# A nanobody against a Mucor CAP-Gly domain-containing protein

The starting design is a 126-residue nanobody modelled against a CAP-Gly domain-containing protein from Mucor circinelloides f. lusitanicus.

Target sequence: MHKRVQLTRRPTLTVGTVEFIGHVEFADGVWIGVELDRRVGKNDGSVDGHRYFTSSPNRGVFVRPEDISLVV

Starting nanobody: QVQLVESGGGLVQPGGSLRLSCAASGSISSFDYMGWYRQAPGKQRELVAHIVSGGYTDYADSVKGRFTISRDNAKNTVYLQMNSLKPEDTAVYYCNEYRDKSGLPYGYSSDGTESWGQGTQVTVSS

Modelled complex:
Amino acid sequence: MHKRVQLTRRPTLTVGTVEFIGHVEFADGVWIGVELDRRVGKNDGSVDGHRYFTSSPNRGVFVRPEDISLVV
Amino acid sequence: QVQLVESGGGLVQPGGSLRLSCAASGSISSFDYMGWYRQAPGKQRELVAHIVSGGYTDYADSVKGRFTISRDNAKNTVYLQMNSLKPEDTAVYYCNEYRDKSGLPYGYSSDGTESWGQGTQVTVSS
């Protein structure tokens, strides 16, 4: 299930699809991997050689659960 | 905070061309992305084009093949070349940039900053 979300910390509407939920190697806690509709992310779904999901360059981003909301 | 100044707008006939410039007060080599948005009267602001620090570009479907975003890092300037202009391209065009202060690949929190120019009017009319 690929839920649609927006990033609540961006001043400009920023939406994408959840592609990963879980623990990661680069930080503590649960992280949400999002494939953004536009190239306004940070990565391609991988960080430091570890792949969590796949996107084209700069469409991937990892955020905390509290920093997204579902798009109705 | 980076200051952004747009220029190059004006009145042009359908089919014509304009080149918009966005001069930044600081180095553009350190942004995560820069780009152009536009807003027509009564409409929401919409993405036109982005260029990321690595050089990848992203375009709205309505402008693909007609508009080209590019940059000159030596002049700290981003350009929007607009060809084959149509009346529906009429809008105020805003330059923006985004910088993530965290430096982490997840990048997303209140630590990033976004800056906008004041806009330049583009009018496409016969």

Numbering runs sequentially along each chain, not by an antibody scheme. All structures and outcomes here are computed predictions, plausible but untested by experiment.

The nanobody sits across a basic target loop. In CDR2, its D58 forms a salt bridge with target R38, while its V52 and Y56 lie against target R39. Binder D32 and D100 both pair with target K42. In CDR3, Y106 rests on an aromatic patch formed by target F26, W31 and F62.

Each round mutates the parent, the best design so far, and is judged against it.

## Round 1: T57→V/D100→E/E114→L

Predicted binding is weaker, and the model finds no reliable pose. Leucine cannot keep binder E114's hydrogen bond to target T12, and a longer acid at 100 may pair less well with target K42. The parent stays.

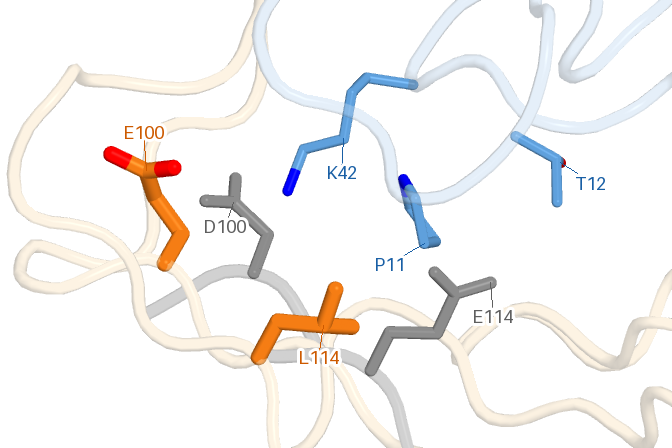
E114→L and D100→E near target P11, T12 and K42, with old side chains gray, new ones orange and target residues blue. The close-ups each come from a single predicted structure, whose polar contacts are dashed; a bond that most other predictions lack is treated as absent in the text.

## Round 2: V52→Q/Y59→D

This pair is predicted to be harmful. Binder V52 lies against target R39 and N58, where glutamine may be too long. Binder Y59 bonds to target R38 through its backbone, which aspartate retains, but without a dependable pose the cause remains open.

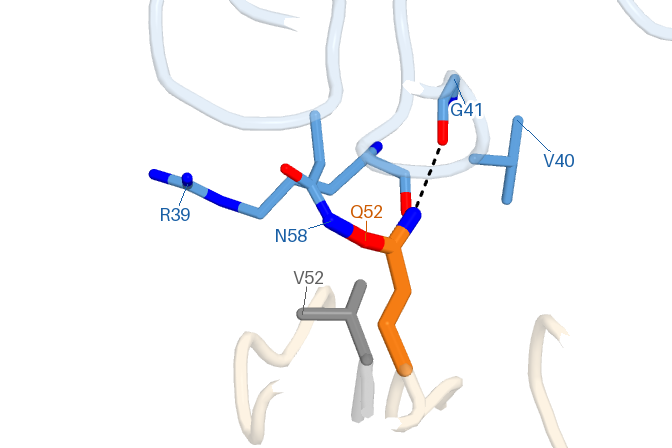
V52→Q beside target R39, V40, G41 and N58.

## Round 3: V52→T/S109→D/T113→I

The mutations are predicted to be harmless, but bring no gain and are not kept. Threonine, close to valine in shape, preserves the contacts with target R39 and N58. Binder D109 adds a salt bridge to target R10, while position 113 stays off the interface. An extra charge pair need not improve a design.

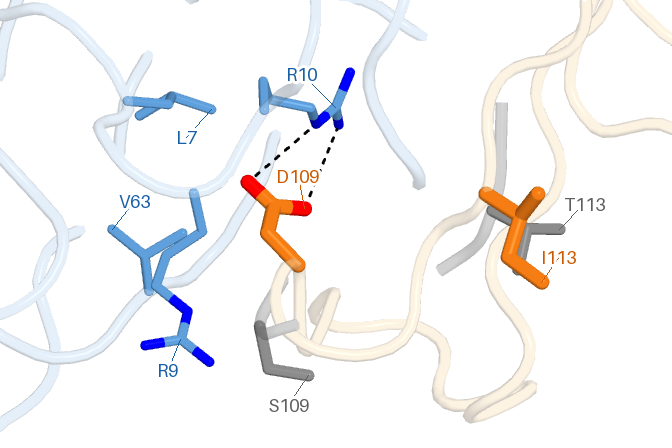
S109→D and T113→I with target L7, R9, R10 and V63.

## Round 4: Y33→K/V52→I/Y56→D

By the model, this variant is less likely to bind, and its placement is uncertain. It gives up two rings, one against target V40 and one against target R39 and P57. The new lysine may also be repelled by this basic surface.

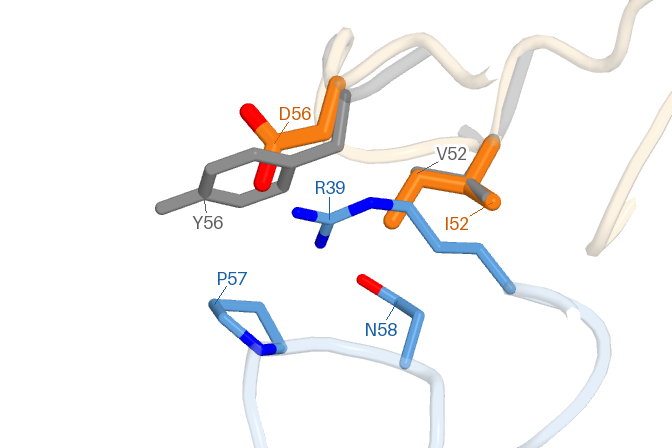
Y56→D and V52→I, laid onto the parent's pose, near target R39, P57 and N58.

## Round 5: L104→E/Y106→A/Y108→R

The predicted effect is neutral, so the parent stays. Alanine surrenders the aromatic contacts of binder Y106, and E104 makes no lasting contact. However, binder R108 settles against target W31, G107 gains a backbone hydrogen bond with target F62, and S109 bonds to target R10. These gains may offset the missing ring.

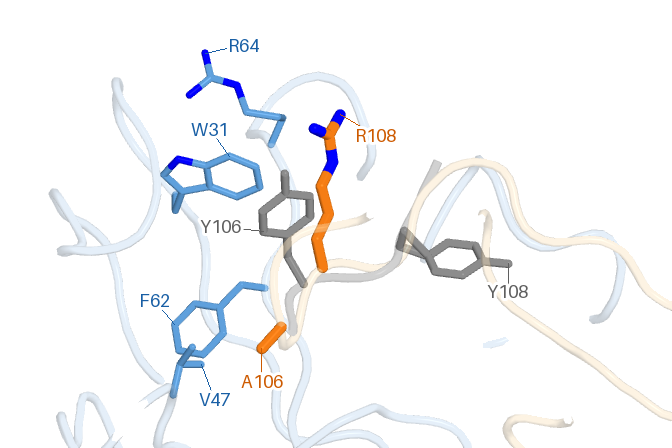
Y108→R and Y106→A near target W31, V47, F62 and R64, with the parent laid onto the new pose.

## Round 6: D32→T/D58→N/D100→E

These mutations are predicted to destabilize the complex, and no clear pose emerges. All three alter acids that form salt bridges with target R38 or K42. Two lose their charge, which probably spoils the match to the basic loop.

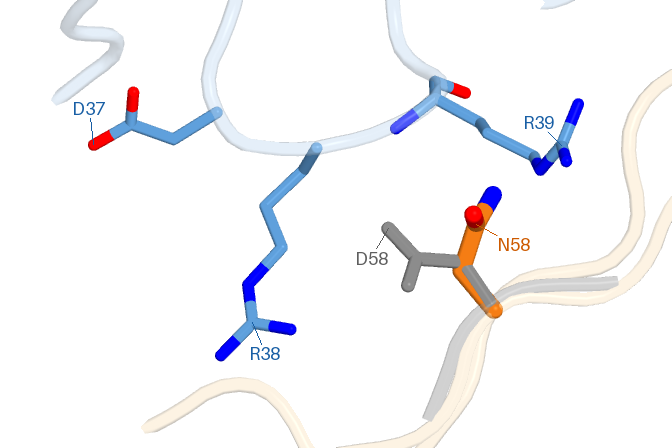
D58→N, laid onto the parent's pose, beside target D37, R38 and R39.

## Round 7: L104→K/G107→S/Y108→F

Predicted binding is stronger, and this variant becomes the parent. Binder S107 hydrogen-bonds to the backbone of target F62, which glycine only brushed. Where Y108 grazed target V61, F108 nestles among target L7, R10, K42 and V61, whose aliphatic portions suit a ring. Position 104 remains peripheral. The contacts point to 107 and 108, though neither is tested alone.

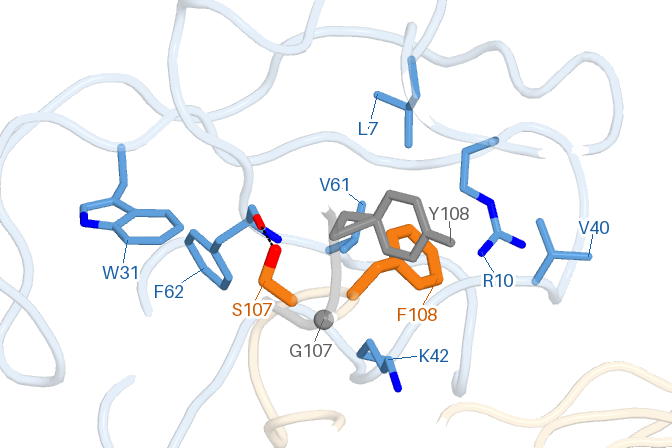
Y108→F and G107→S among target L7, R10, W31, V40, K42, V61 and F62.

## Round 8: S107→G/F108→Y

The predicted effect is strongly negative. The serine's bond to target F62 disappears, and the ring at 108 only skims the surface. This variant is the starting design plus K104, so that lysine alone does not deliver the previous gain.

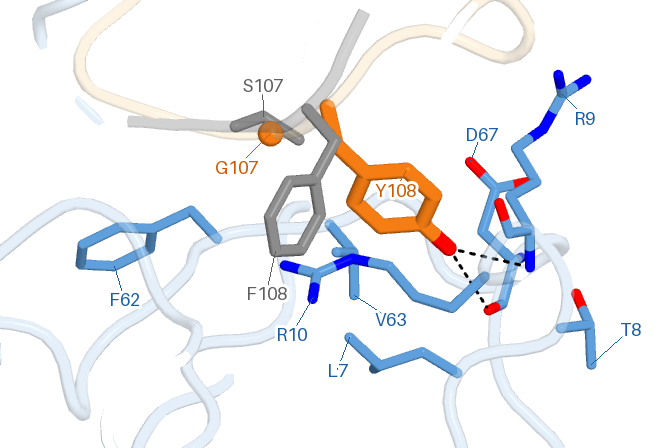
F108→Y and S107→G with target L7, R10, F62, V63 and D67.

## Round 9: V52→T/F108→Y

This pair is predicted to be very helpful, and both mutations pass into the new parent. Binder T52 hydrogen-bonds to target N58. Y108 keeps the phenylalanine's seat and adds a hydrogen bond to the backbone of target V40, although binder E114 loses its bond to target T12.

The credit cannot be divided between the two mutations. Tyrosine sits loosely beside G107 in round 8 but snugly beside S107 here, suggesting that the serine positions its neighbour.

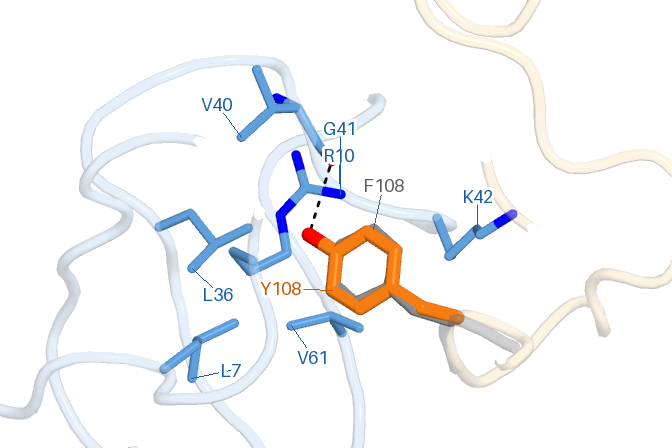
F108→Y among target L7, R10, V40, K42 and V61.

## Round 10: Y59→F/Y106→V

Predicted binding is much weaker. Binder F59 retains the backbone bond to target R38, but V106 leaves the aromatic patch. The pose shifts, and despite some new contacts, hydrogen bonds to target R10, N43 and F62 are lost. The small, branched valine is the likelier cause.

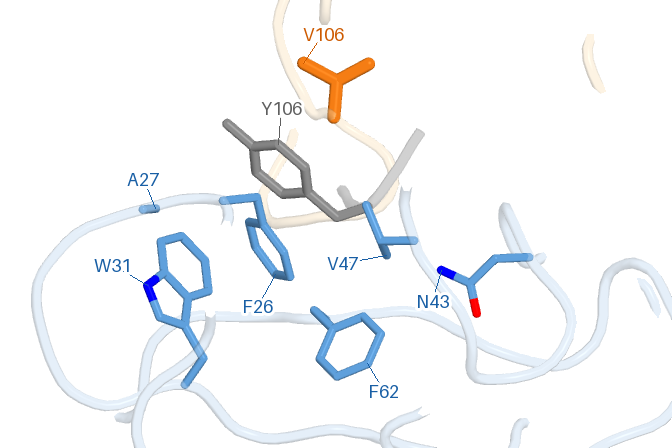
Y106→V near target F26, W31, N43, V47 and F62.

## Round 11: Y33→F/Y106→F

Removing these two hydroxyls is predicted to be very harmful. Binder F33 still touches target V40 but cannot make the parent's hydrogen bond to target R10. F106 stays on the aromatic patch, yet loses target V47 and the backbone pairing with target F62. Either loss could matter, and a restored bond to target T12 does not compensate.

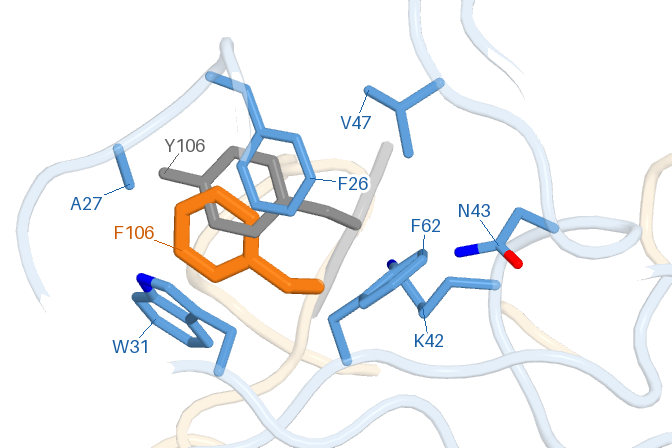
Y106→F with target F26, W31, V47 and F62.

## Round 12: Y106→M/S107→D

The model rates this variant far less likely to bind and cannot place it reliably. Flexible methionine may cover the aromatic patch poorly, and aspartate cannot donate a hydrogen bond to the backbone of target F62 as serine can.

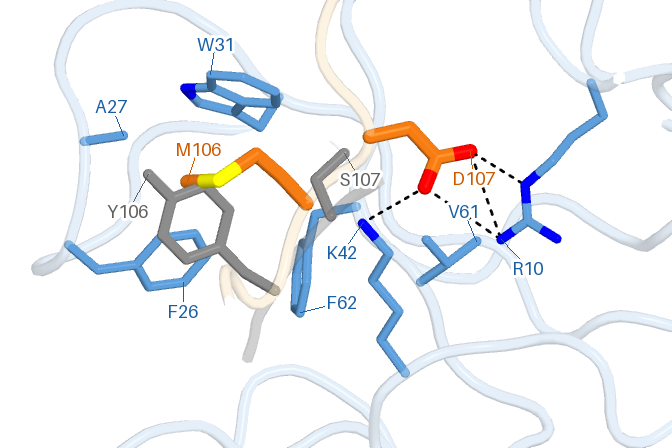
Y106→M and S107→D near target F26, W31, K42, V61 and F62.

## Round 13: D100→F/Y108→L

A large destabilization of the complex is predicted. Binder F100 touches target R10, G41 and K42, but the salt bridges from binder positions 32 and 100 both vanish. L108 leaves the tyrosine's site for target W31. The new nonpolar contacts appear to be a poor exchange for paired charges and a seated ring.

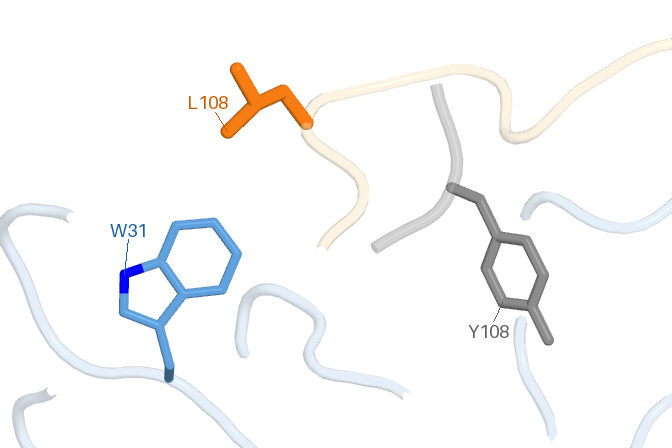
Y108→L beside target W31, with the parent laid onto the new pose.

## Round 14: D58→F/Y98→L/Y106→F

The predicted effect is sharply negative, with no trustworthy pose. The variant lacks the acid that pairs with target R38 and the tyrosine at 98 that bonds to target R10. It also repeats Y106→F, so several causes are plausible.

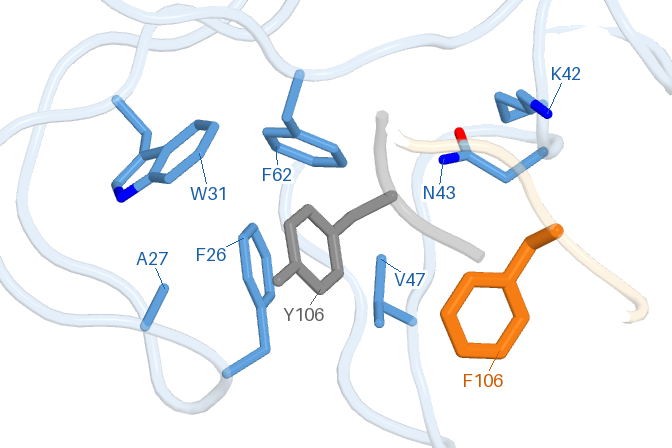
Y106→F, laid onto the parent's pose, near target F26, W31, V47 and F62.

## Round 15: G103→H/Y108→Q

Binding is predicted to be far weaker. Binder H103 finds no stable partner, and Q108 abandons the ring's site for target R64. Binder Y106 also loses its backbone pairing with target F62, suggesting that these CDR3 positions support one another.

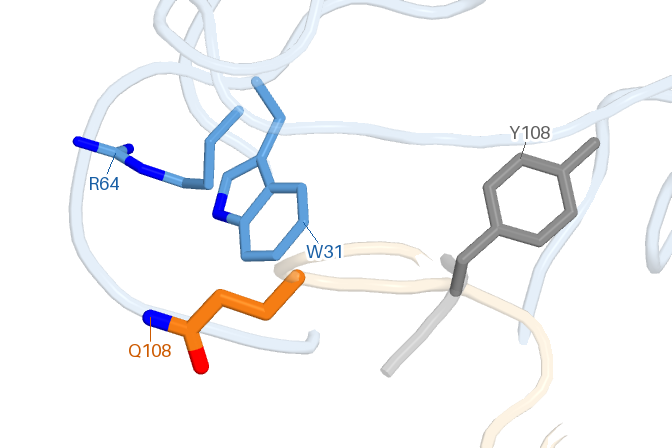
Y108→Q near target W31 and R64, with the parent laid onto the new pose.

## Round 16: D58→Q/S107→M

Together these are predicted to destabilize the complex greatly, leaving its geometry unresolved. Glutamine cannot form the salt bridge with target R38, and methionine puts bulk where a small hydroxyl bonded to target F62. Both may contribute.

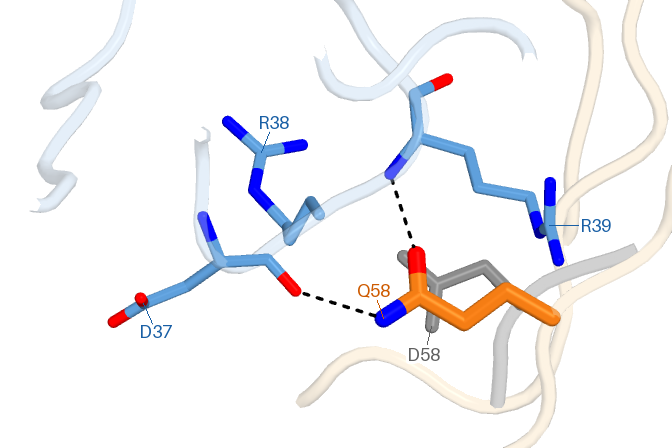
D58→Q beside target D37, R38 and R39.

## Round 17: Y33→F/D100→Y/Y108→F

This variant is much less likely to bind, by the model, and has no convincing pose. It removes the groups that bond to target R10, K42 and V40. Since F108 fits in round 7, the combined polar losses are a likelier explanation than that ring's shape.

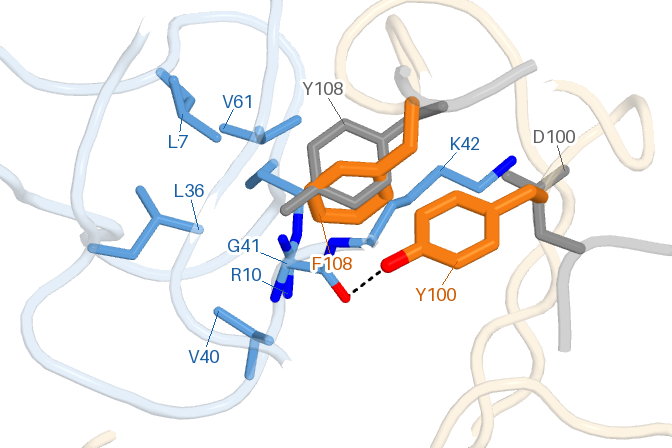
Y108→F and D100→Y with target L7, R10, V40, K42 and V61.

## Round 18: M34→R/S107→G

These mutations are predicted to be highly harmful. Along with the serine's hydrogen bond, binder Y106 loses its backbone pairing with target F62, and Y108 slips from target L7. This echoes round 8 and fits a role for S107 in organizing the loop. Position 34 makes no lasting target contact, though arginine there could disturb the nanobody itself.

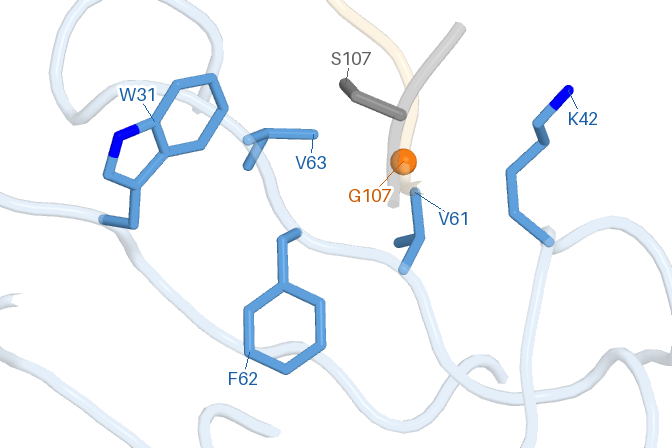
S107→G near target W31, K42, V61, F62 and V63.

## The final design: V52→T/L104→K/G107→S

The best design is the one from round 9. Its predicted binding is much stronger than the starting design's, and the modelled interface is moderately confident.

Final nanobody: QVQLVESGGGLVQPGGSLRLSCAASGSISSFDYMGWYRQAPGKQRELVAHITSGGYTDYADSVKGRFTISRDNAKNTVYLQMNSLKPEDTAVYYCNEYRDKSGKPYSYSSDGTESWGQGTQVTVSS

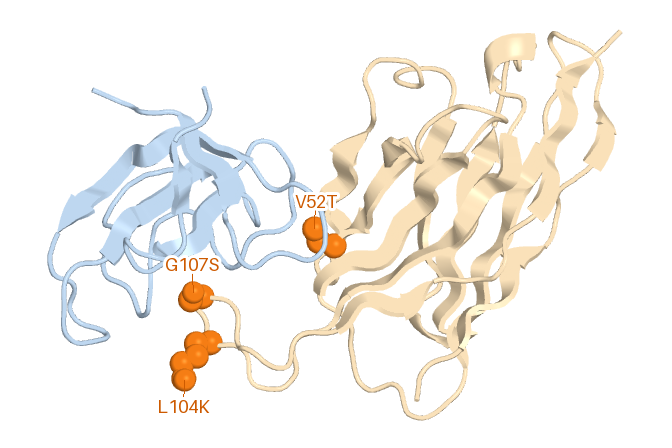
The final complex, with the target pale blue, the binder pale orange and the side chains changed by V52→T/L104→K/G107→S as orange spheres.

## What this target wants from a binder

The predictions favor a tyrosine–serine–tyrosine run at binder positions 106 to 108. The first ring covers target F26, W31, V47 and F62, and the serine bonds to the backbone of target F62. The second ring lies among target L7, R10, K42 and V61 and bonds to target V40.

Around this core, they favor aspartates at binder 32 and 100 for target K42 and at 58 for target R38. Tyrosines at binder 33 and 98 offer hydrogen bonds to target R10, and a small hydroxyl-bearing residue at 52 suits target N58.

The model generally disfavors neutralizing those acids, stripping tyrosine hydroxyls, or replacing S107 with glycine, aspartate or methionine. Once the serine is present, variants lacking either neighbouring ring also fare badly. Because the mutations come in groups, these preferences for single positions remain inferences.